The target was a PqqD family protein from Sphingomonadaceae.

Target sequence: MTNKFQRADGVFDAPLYEATVLLSVETSRYHELNDVGARVWALLDVPKSSDELVAILAAEFEVTPEDCRADIDMFLASLRHRKLIREL

Starting nanobody, numbered sequentially along the chain: QVQLQESGGGLVQAGGSLRLSCAASGTVVRGANMGWYRQAPGKQREWVAGIDIFGLKSYADFVKGRFTISRDNAKNTVFLQMNSLKPEDTAVYYCNREGPGGEPGDGPWGKGTQVTVSS

This is the structural model for those sequences.
């Protein structure tokens, strides 16, 4: 959990109503992020580790890091499998 | 065992709308990646849209904002709202569980639901 994540190359973001949409050139797919996903994406404007993301998101959502870690780690894995982020 | 039943297809004029449903049993759609696929006569089945366990919605670029995937966990059902339909959307539509990258899962395919878009 010490490795950092960053946005993948060739992924473009745009607002759509109240959501953030990502377009991946590599996969020819686009993705709609919910509020949490959009926040994770915004925080990855610079590389961050899962520990850093958990600390920030837990504070913002007023929960303990322990309560949200598994969900955040699984979401990061989902983004990585969809080639929206990569692990450094 | 997993059973998936697609419904909501039909004949519609170009520009029209349909809402497809995928009722699941033997699995909980909240805990699974779910996807919609389609197959036109003489073509291979192709991925259309997916929703993961966190609600991340993903679409093939040919959808171009016309379709919306959603999930109702209380009804254990996945939906595909299809707007601005084109004759090119004519196909049998299937739902299935997805693997991590959007590939079809190992689960059985249902009968599908026919969507026919007339010009």
């Amino acid at each position: 959990m010490t490795n950092k994540f960053q946005r993948a190359d060739g992924v473009f973001d745009a607002p759509l109503y109240e959501a953030t949409v990502l377009l991946s050139v590599e996969t020819s797919r686009y993705h709609e992020l919910n509020d949490v996903g959009a926040r994770v994406w915004a925080l990855l404007d610079v590389p961050k580790s899962s520990d850093e993301l958990v600390a920030i998101l837990a504070a913002e959502f007023e929960v303990t890091p322990e309560d949200c870690r598994a969900d955040i780690d699984m979401f990061l894995a989902s983004l990585r499998h969809r080639k929206l982020i990569r692990e450094l | 065992q997993v059973q998936l039943q697609e419904s909501g297809g039909g004949l519609v004029q170009a520009g029209g709308s349909l809402r497809l449903s995928c009722a699941a049993s033997g699995t909980v759609v909240r805990g699974a990646n779910m996807g919609w696929y389609r197959q036109a006569p003489g073509k291979q089945r192709e991925w259309v849209a997916g929703i993961d366990i966190f609600g991340l919605k993903s679409y093939a670029d040919f959808v171009k904002g016309r379709f919306t995937i959603s999930r109702d966990n209380a009804k254990n059902t996945v939906f595909l709202q299809m707007n601005s339909l084109k004759p090119e959307d004519t196909a049998v539509y299937y739902c299935n569980r997805e693997g991590p990258g959007g590939e079809p899962g190992d689960g059985p395919w249902g009968k599908g639901t026919q969507v026919t878009v007339s010009s």

Every structure here was predicted, and every outcome was computed from those predicted interfaces rather than measured.

## Candidate 1: Phe54→Tyr

We began in the binder's CDR2 loop with Phe54→Tyr. The phenylalanine rested against the target's helical Met74, Phe75 and Ser78, with a backbone hydrogen bond to Asn34. The candidate ranked better and became the running best. Curiously, the tyrosine held no consistent contact with the target, so its contacts did not explain the gain.

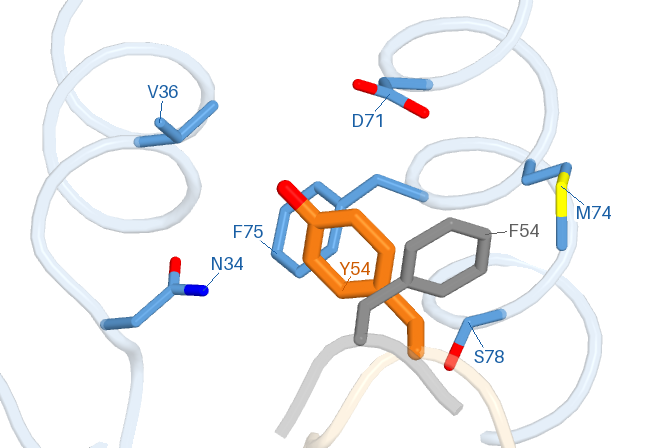
Phe54→Tyr near target Met74, Phe75 and Ser78, with the old side chain in gray, the new one in orange and target residues in blue. In every panel, a dashed line is a polar contact in that particular model; the description keeps to bonds found in a majority of the models.

## Candidate 2: Leu56→Phe

Next came Leu56→Phe, also in CDR2. In the running best, this leucine lay against His31 on a target strand. The change ranked worse. Phenylalanine touched Leu33 and Arg82 instead, and binder Ser58 gained a hydrogen bond to Arg82. The rigid ring may have been an awkward fit between strand and helix.

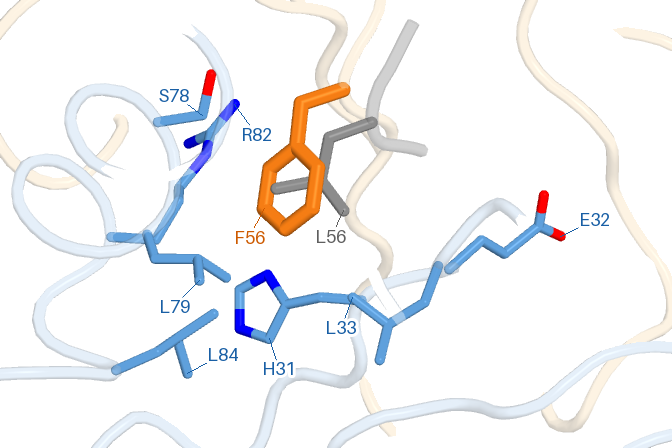
Leu56→Phe among target His31, Leu33 and Arg82.

## Candidate 3: Tyr54→Leu

Tyr54→Leu replaced the loosely engaged tyrosine with a smaller, purely nonpolar side chain. This one ranked worse. Leucine did reach the target's Met74 and Phe75, and binder Tyr59 and Pro100 picked up packing. But a salt bridge in the running best, between CDR3's Glu98 and target Arg82, disappeared. The contacts pointed to no clear cause.

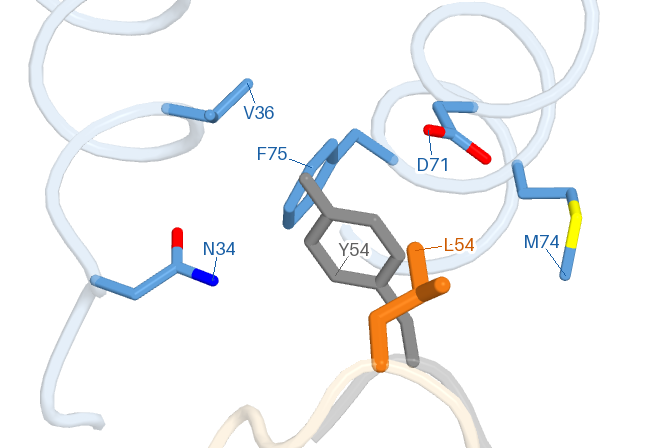
Tyr54→Leu beside target Met74 and Phe75.

## Candidate 4: Leu56→Met

With Leu56→Met, the side chain against target His31 became longer and more flexible. The ranking hardly moved, so leucine stayed. Methionine settled against the helix at Phe75, Ser78 and Leu79, while binder Asn33 and Ser58 gained hydrogen bonds to His81 and Arg82. A pliable hydrophobic chain apparently found a different but comparable fit.

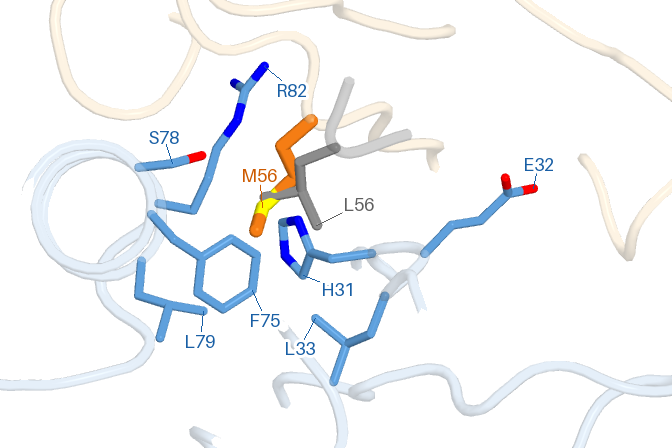
Leu56→Met with target His31, Phe75, Ser78 and Leu79.

## Candidate 5: Leu56→Arg

Leu56→Arg put a positive charge where leucine met the target's His31. The result ranked far worse, and the complex could not be modelled with confidence. Plausibly, a long charged group was unwelcome so near the hydrophobic Leu33, Phe75 and Leu79.

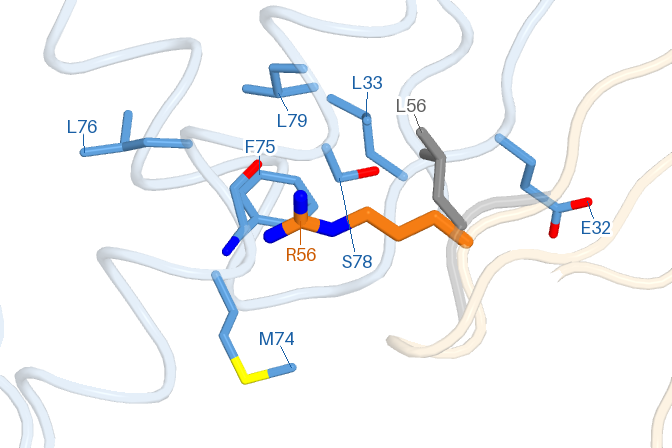
Leu56→Arg laid onto the earlier design's pose, near target Leu33, Phe75 and Leu79.

## Candidate 6: Leu56→His

What about a polar ring? Leu56→His again replaced the leucine that touched target His31, and it ranked far worse. The new histidine leaned on Phe75, and target Arg82 switched its salt bridge from binder Glu98 to Asp52. Histidine was probably a poor match for these oily surroundings.

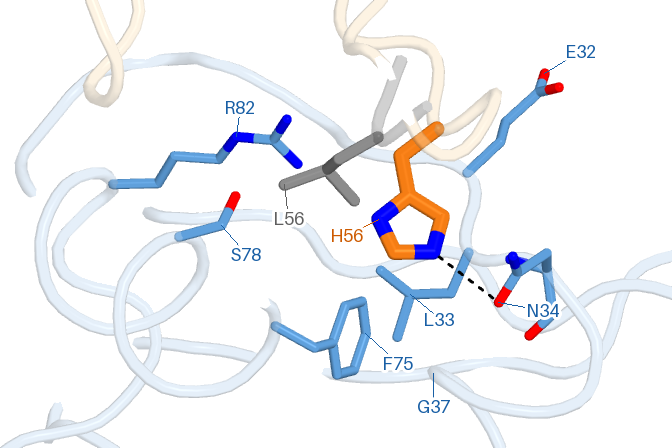
Leu56→His near target Leu33, Phe75 and Arg82.

## Candidate 7: Leu56→Val

Leu56→Val shortened the side chain facing target His31 while keeping it hydrophobic. It ranked far worse than the running best. Valine touched Leu33 and Phe75, and Arg82 gained a salt bridge with binder Asp52 and a hydrogen bond with Ser58. Since leucine and methionine fared best here, the position seemed to need reach and flexibility as well as hydrophobicity.

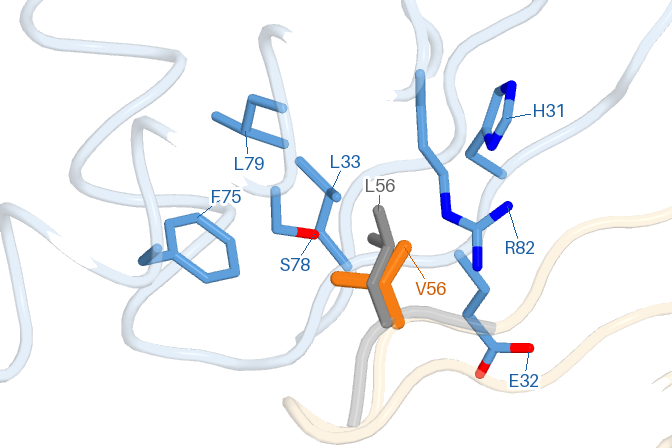
Leu56→Val among target His31, Leu33 and Phe75.

## Candidate 8: Lys57→Leu

One step along CDR2 came Lys57→Leu. The lysine's main chain was hydrogen-bonded to the main chain of target Glu32. Leucine ranked worse, although that bond survived. Perhaps a positive charge near the glutamate had helped, though no salt bridge was seen.

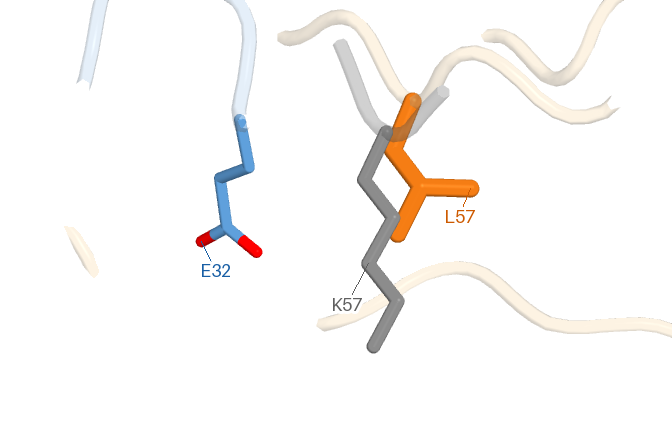
Lys57→Leu opposite target Glu32.

## Candidate 9: Tyr59→Glu

Tyr59→Glu altered a CDR2 residue that both packed against target Tyr30 and paired with it backbone to backbone. The candidate ranked far worse. Glutamate kept both interactions and binder Asp61 gained packing on Tyr30, but framework Gly65 lost its backbone hydrogen bond to that residue. A small acid was likely a poor substitute for an aromatic face, especially near the target's own Glu32.

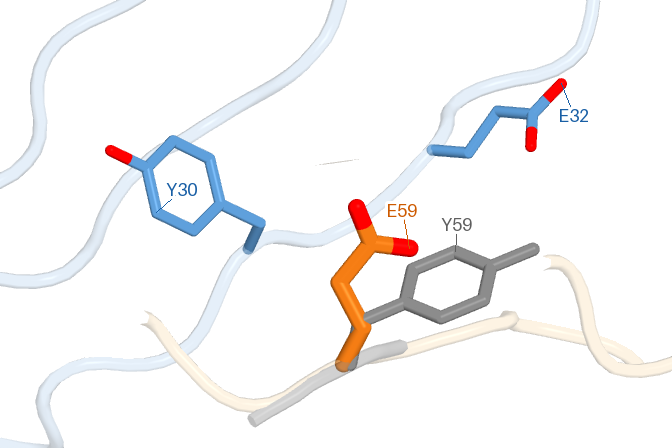
Tyr59→Glu beside target Tyr30 and Glu32.

## Candidate 10: Tyr54→Ile

We returned to the tyrosine that lacked a stable target contact, with Tyr54→Ile. It ranked about the same, and tyrosine was retained. Isoleucine covered the target's Met74, Phe75 and Ser78, binder Pro100 met His81, and the Glu98 salt bridge to Arg82 was lost. Leucine had lost that bridge too, so the difference between the two may have come down to side-chain shape.

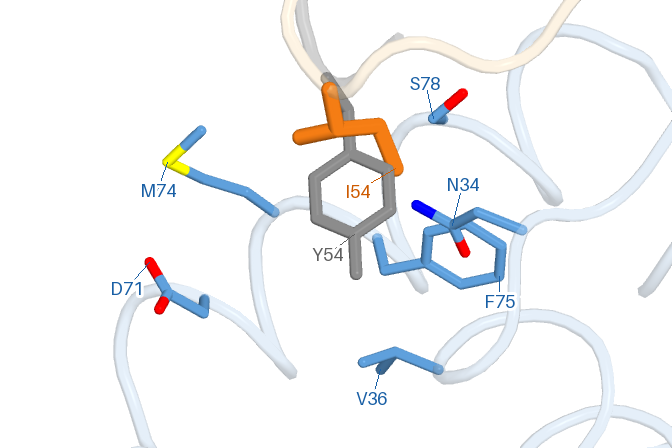
Tyr54→Ile against target Met74, Phe75 and Ser78.

## Candidate 11: Tyr59→Met

Tyr59→Met offered a neutral chain in place of the ring that packed and backbone-paired with target Tyr30. This ranked worse, with both interactions still present. Taken with glutamate, it suggested that a hydrophobic chain did less harm than a charge, but that the broad ring suited Tyr30 best.

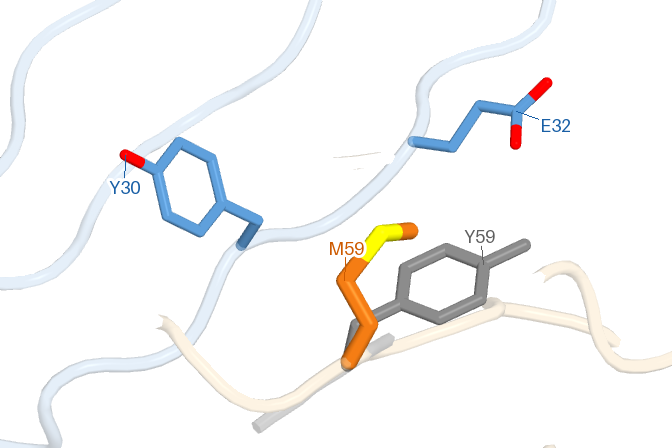
Tyr59→Met next to target Tyr30 and Glu32.

## Candidate 12: Ile53→Phe

Ile53→Phe enlarged a CDR2 residue that had no lasting contact with the target. The design ranked better, and we carried it forward as the running best. Phenylalanine lay across the helix at Met74, Ala77 and Ser78, and binder Tyr54 now touched Asp71. The added packing apparently outweighed losing the Glu98 salt bridge to Arg82.

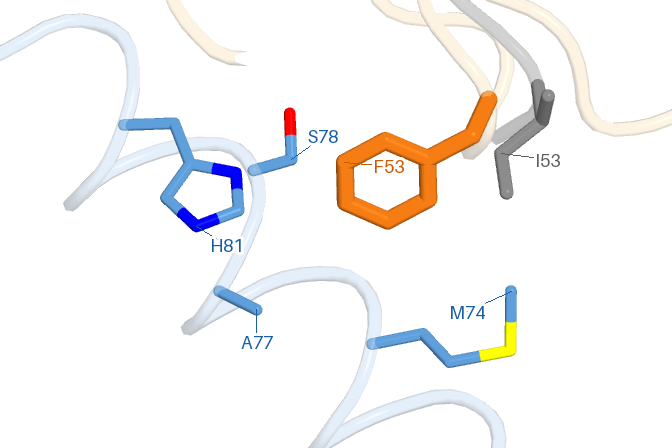
Ile53→Phe by target Met74, Ala77, Ser78 and His81.

## Candidate 13: Asp52→Ser

Next door, Asp52→Ser shortened a side chain that hydrogen-bonded to target Ser78. Against the new running best it ranked far worse, and no reliable binding pose emerged. Serine may have lacked the reach or the charge to hold that bond.

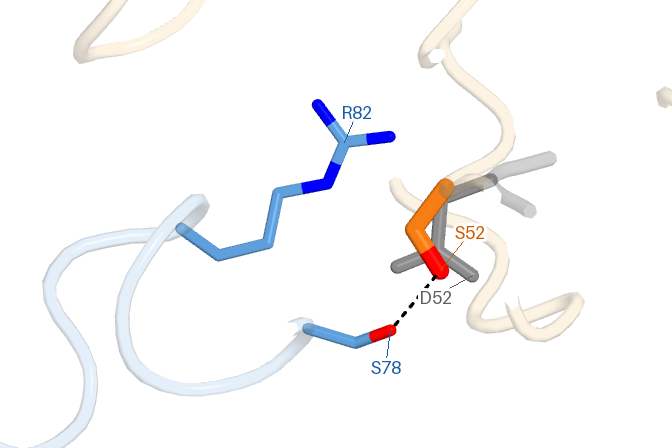
Asp52→Ser near target Ser78 and Arg82.

## Candidate 14: Ser58→Met

Ser58→Met changed a small CDR2 residue that sat against target His31 and hydrogen-bonded to it. The variant ranked far worse, with its placement on the target left uncertain. Methionine removed the hydroxyl and added bulk, and either could have disturbed the close approach to the strand.

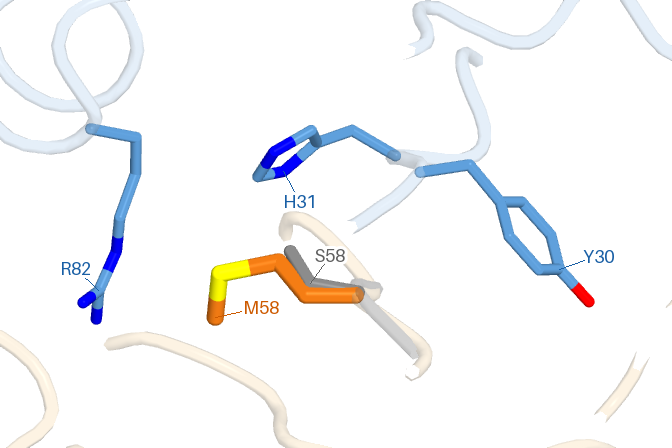
Ser58→Met with target Tyr30, His31 and Arg82.

## Candidate 15: Asp52→Asn

Asp52→Asn kept the size of the residue bonded to target Ser78 but removed its charge. Even this conservative change ranked far worse and gave no trustworthy pose. Alongside serine, it pointed to the carboxylate itself, a strong hydrogen-bond acceptor that also lay near the positive Arg82.

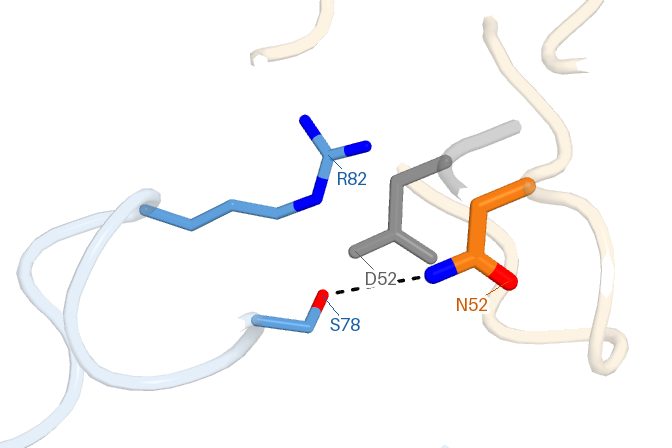
Asp52→Asn beside target Ser78 and Arg82.

## Candidate 16: Ser58→Leu

Ser58→Leu put a branched hydrophobe in place of the serine that touched and bonded to target His31. It ranked far worse, and the predicted docking was unreliable. As with methionine, the likely lesson was that this spot suited something small and polar, though size and hydrogen bonding were never separated.

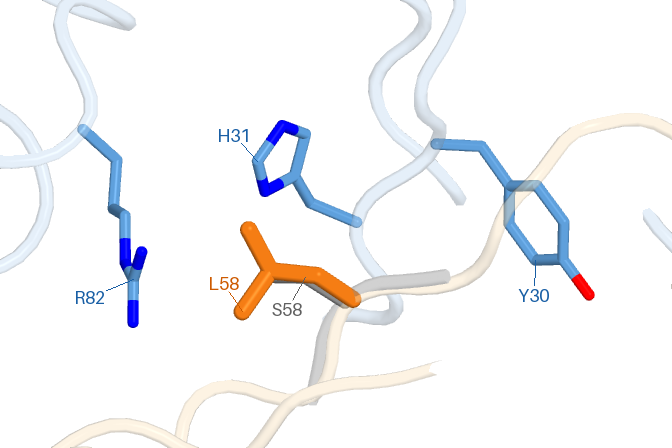
Ser58→Leu near target Tyr30, His31 and Arg82.

## Candidate 17: Gly102→Tyr

In CDR3, Gly102→Tyr added a side chain where glycine only grazed the target's Arg29 and Arg82. This candidate ranked better and took over as the running best. The ring packed against both arginines, binder Glu98 regained its salt bridge to Arg82, and Ser58 hydrogen-bonded to Arg82 as well. Aromatic faces pair well with arginine's flat, charged end, and this one may have steadied Arg82 for its polar partners.

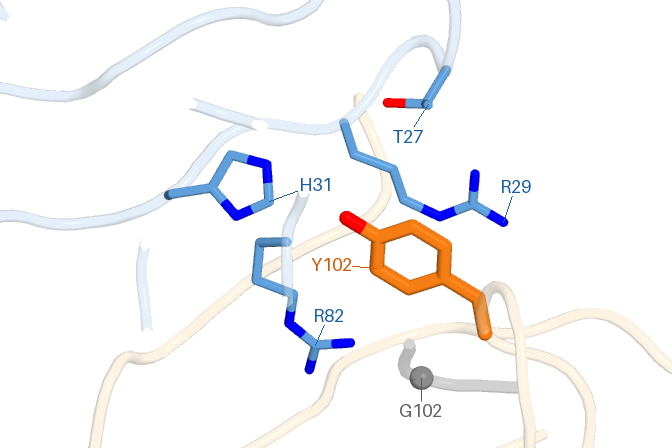
Gly102→Tyr with target Arg29 and Arg82, the old binder laid onto the new pose.

## Candidate 18: Tyr54→Lys

Then came Tyr54→Lys. By now the tyrosine hydrogen-bonded to target Asp71 and packed against Asp71, Met74, Phe75 and Ser78. Lysine ranked far worse. It touched only Met74 and formed no salt bridge with Asp71, and new packing by binder Leu56 and Tyr59 did not compensate. A slender, charged chain probably covered this largely nonpolar patch poorly.

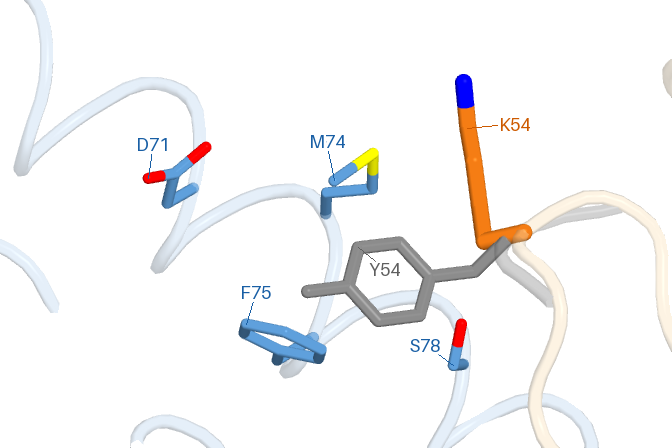
Tyr54→Lys among target Asp71, Met74, Phe75 and Ser78.

## The overall best

The best design was candidate 17, carrying Ile53→Phe + Phe54→Tyr + Gly102→Tyr. It ranked far better than the start, and its interface was predicted with confidence.

Final sequence: QVQLQESGGGLVQAGGSLRLSCAASGTVVRGANMGWYRQAPGKQREWVAGIDFYGLKSYADFVKGRFTISRDNAKNTVFLQMNSLKPEDTAVYYCNREGPGYEPGDGPWGKGTQVTVSS

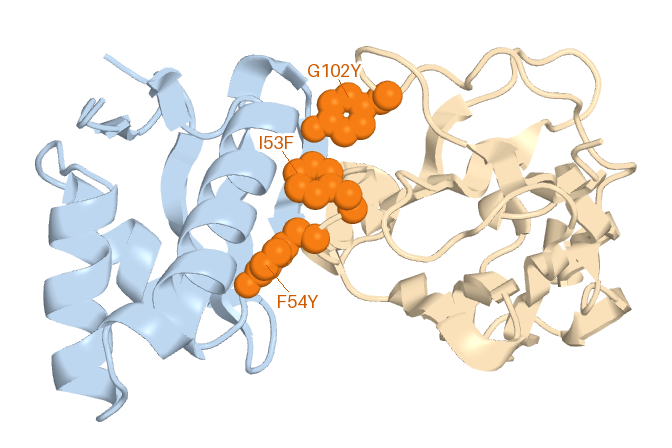
The whole final complex, with the target in pale blue, the binder in pale orange and the side chains that differ from the start as orange spheres.

## What this target wanted

The predictions favored a binder that gripped a strand and a helix together. Along the strand, binder Lys57, Tyr59 and Asp61 paired with the backbones of target Glu32, Tyr30 and Ser28, supported by framework Trp47 on Arg29 and Gly65 on Tyr30. Side chains mattered even where backbone bonds survived, with lysine preferred at 57 and the aromatic ring at 59.

Against the helix, the models favored Phe53, finally resting on target Ala77, Ser78 and His81, and Tyr54, which covered Met74 and Phe75 and bonded to Asp71. Isoleucine had matched tyrosine at 54 in an earlier background. Binder position 56 called for leucine or methionine, and CDR3 for Tyr102 against target Arg29 and Arg82, with Glu98 pairing with the latter.

The positions predicted to be least forgiving were the binder's acidic Asp52, bonded to Ser78, and its small, polar Ser58, bonded to His31 and Arg82. The predictions argued against neutralizing 52, putting a bulky hydrophobe at 58, using a short, ring-shaped or charged side chain at 56, or placing lysine at 54 or glutamate at 59.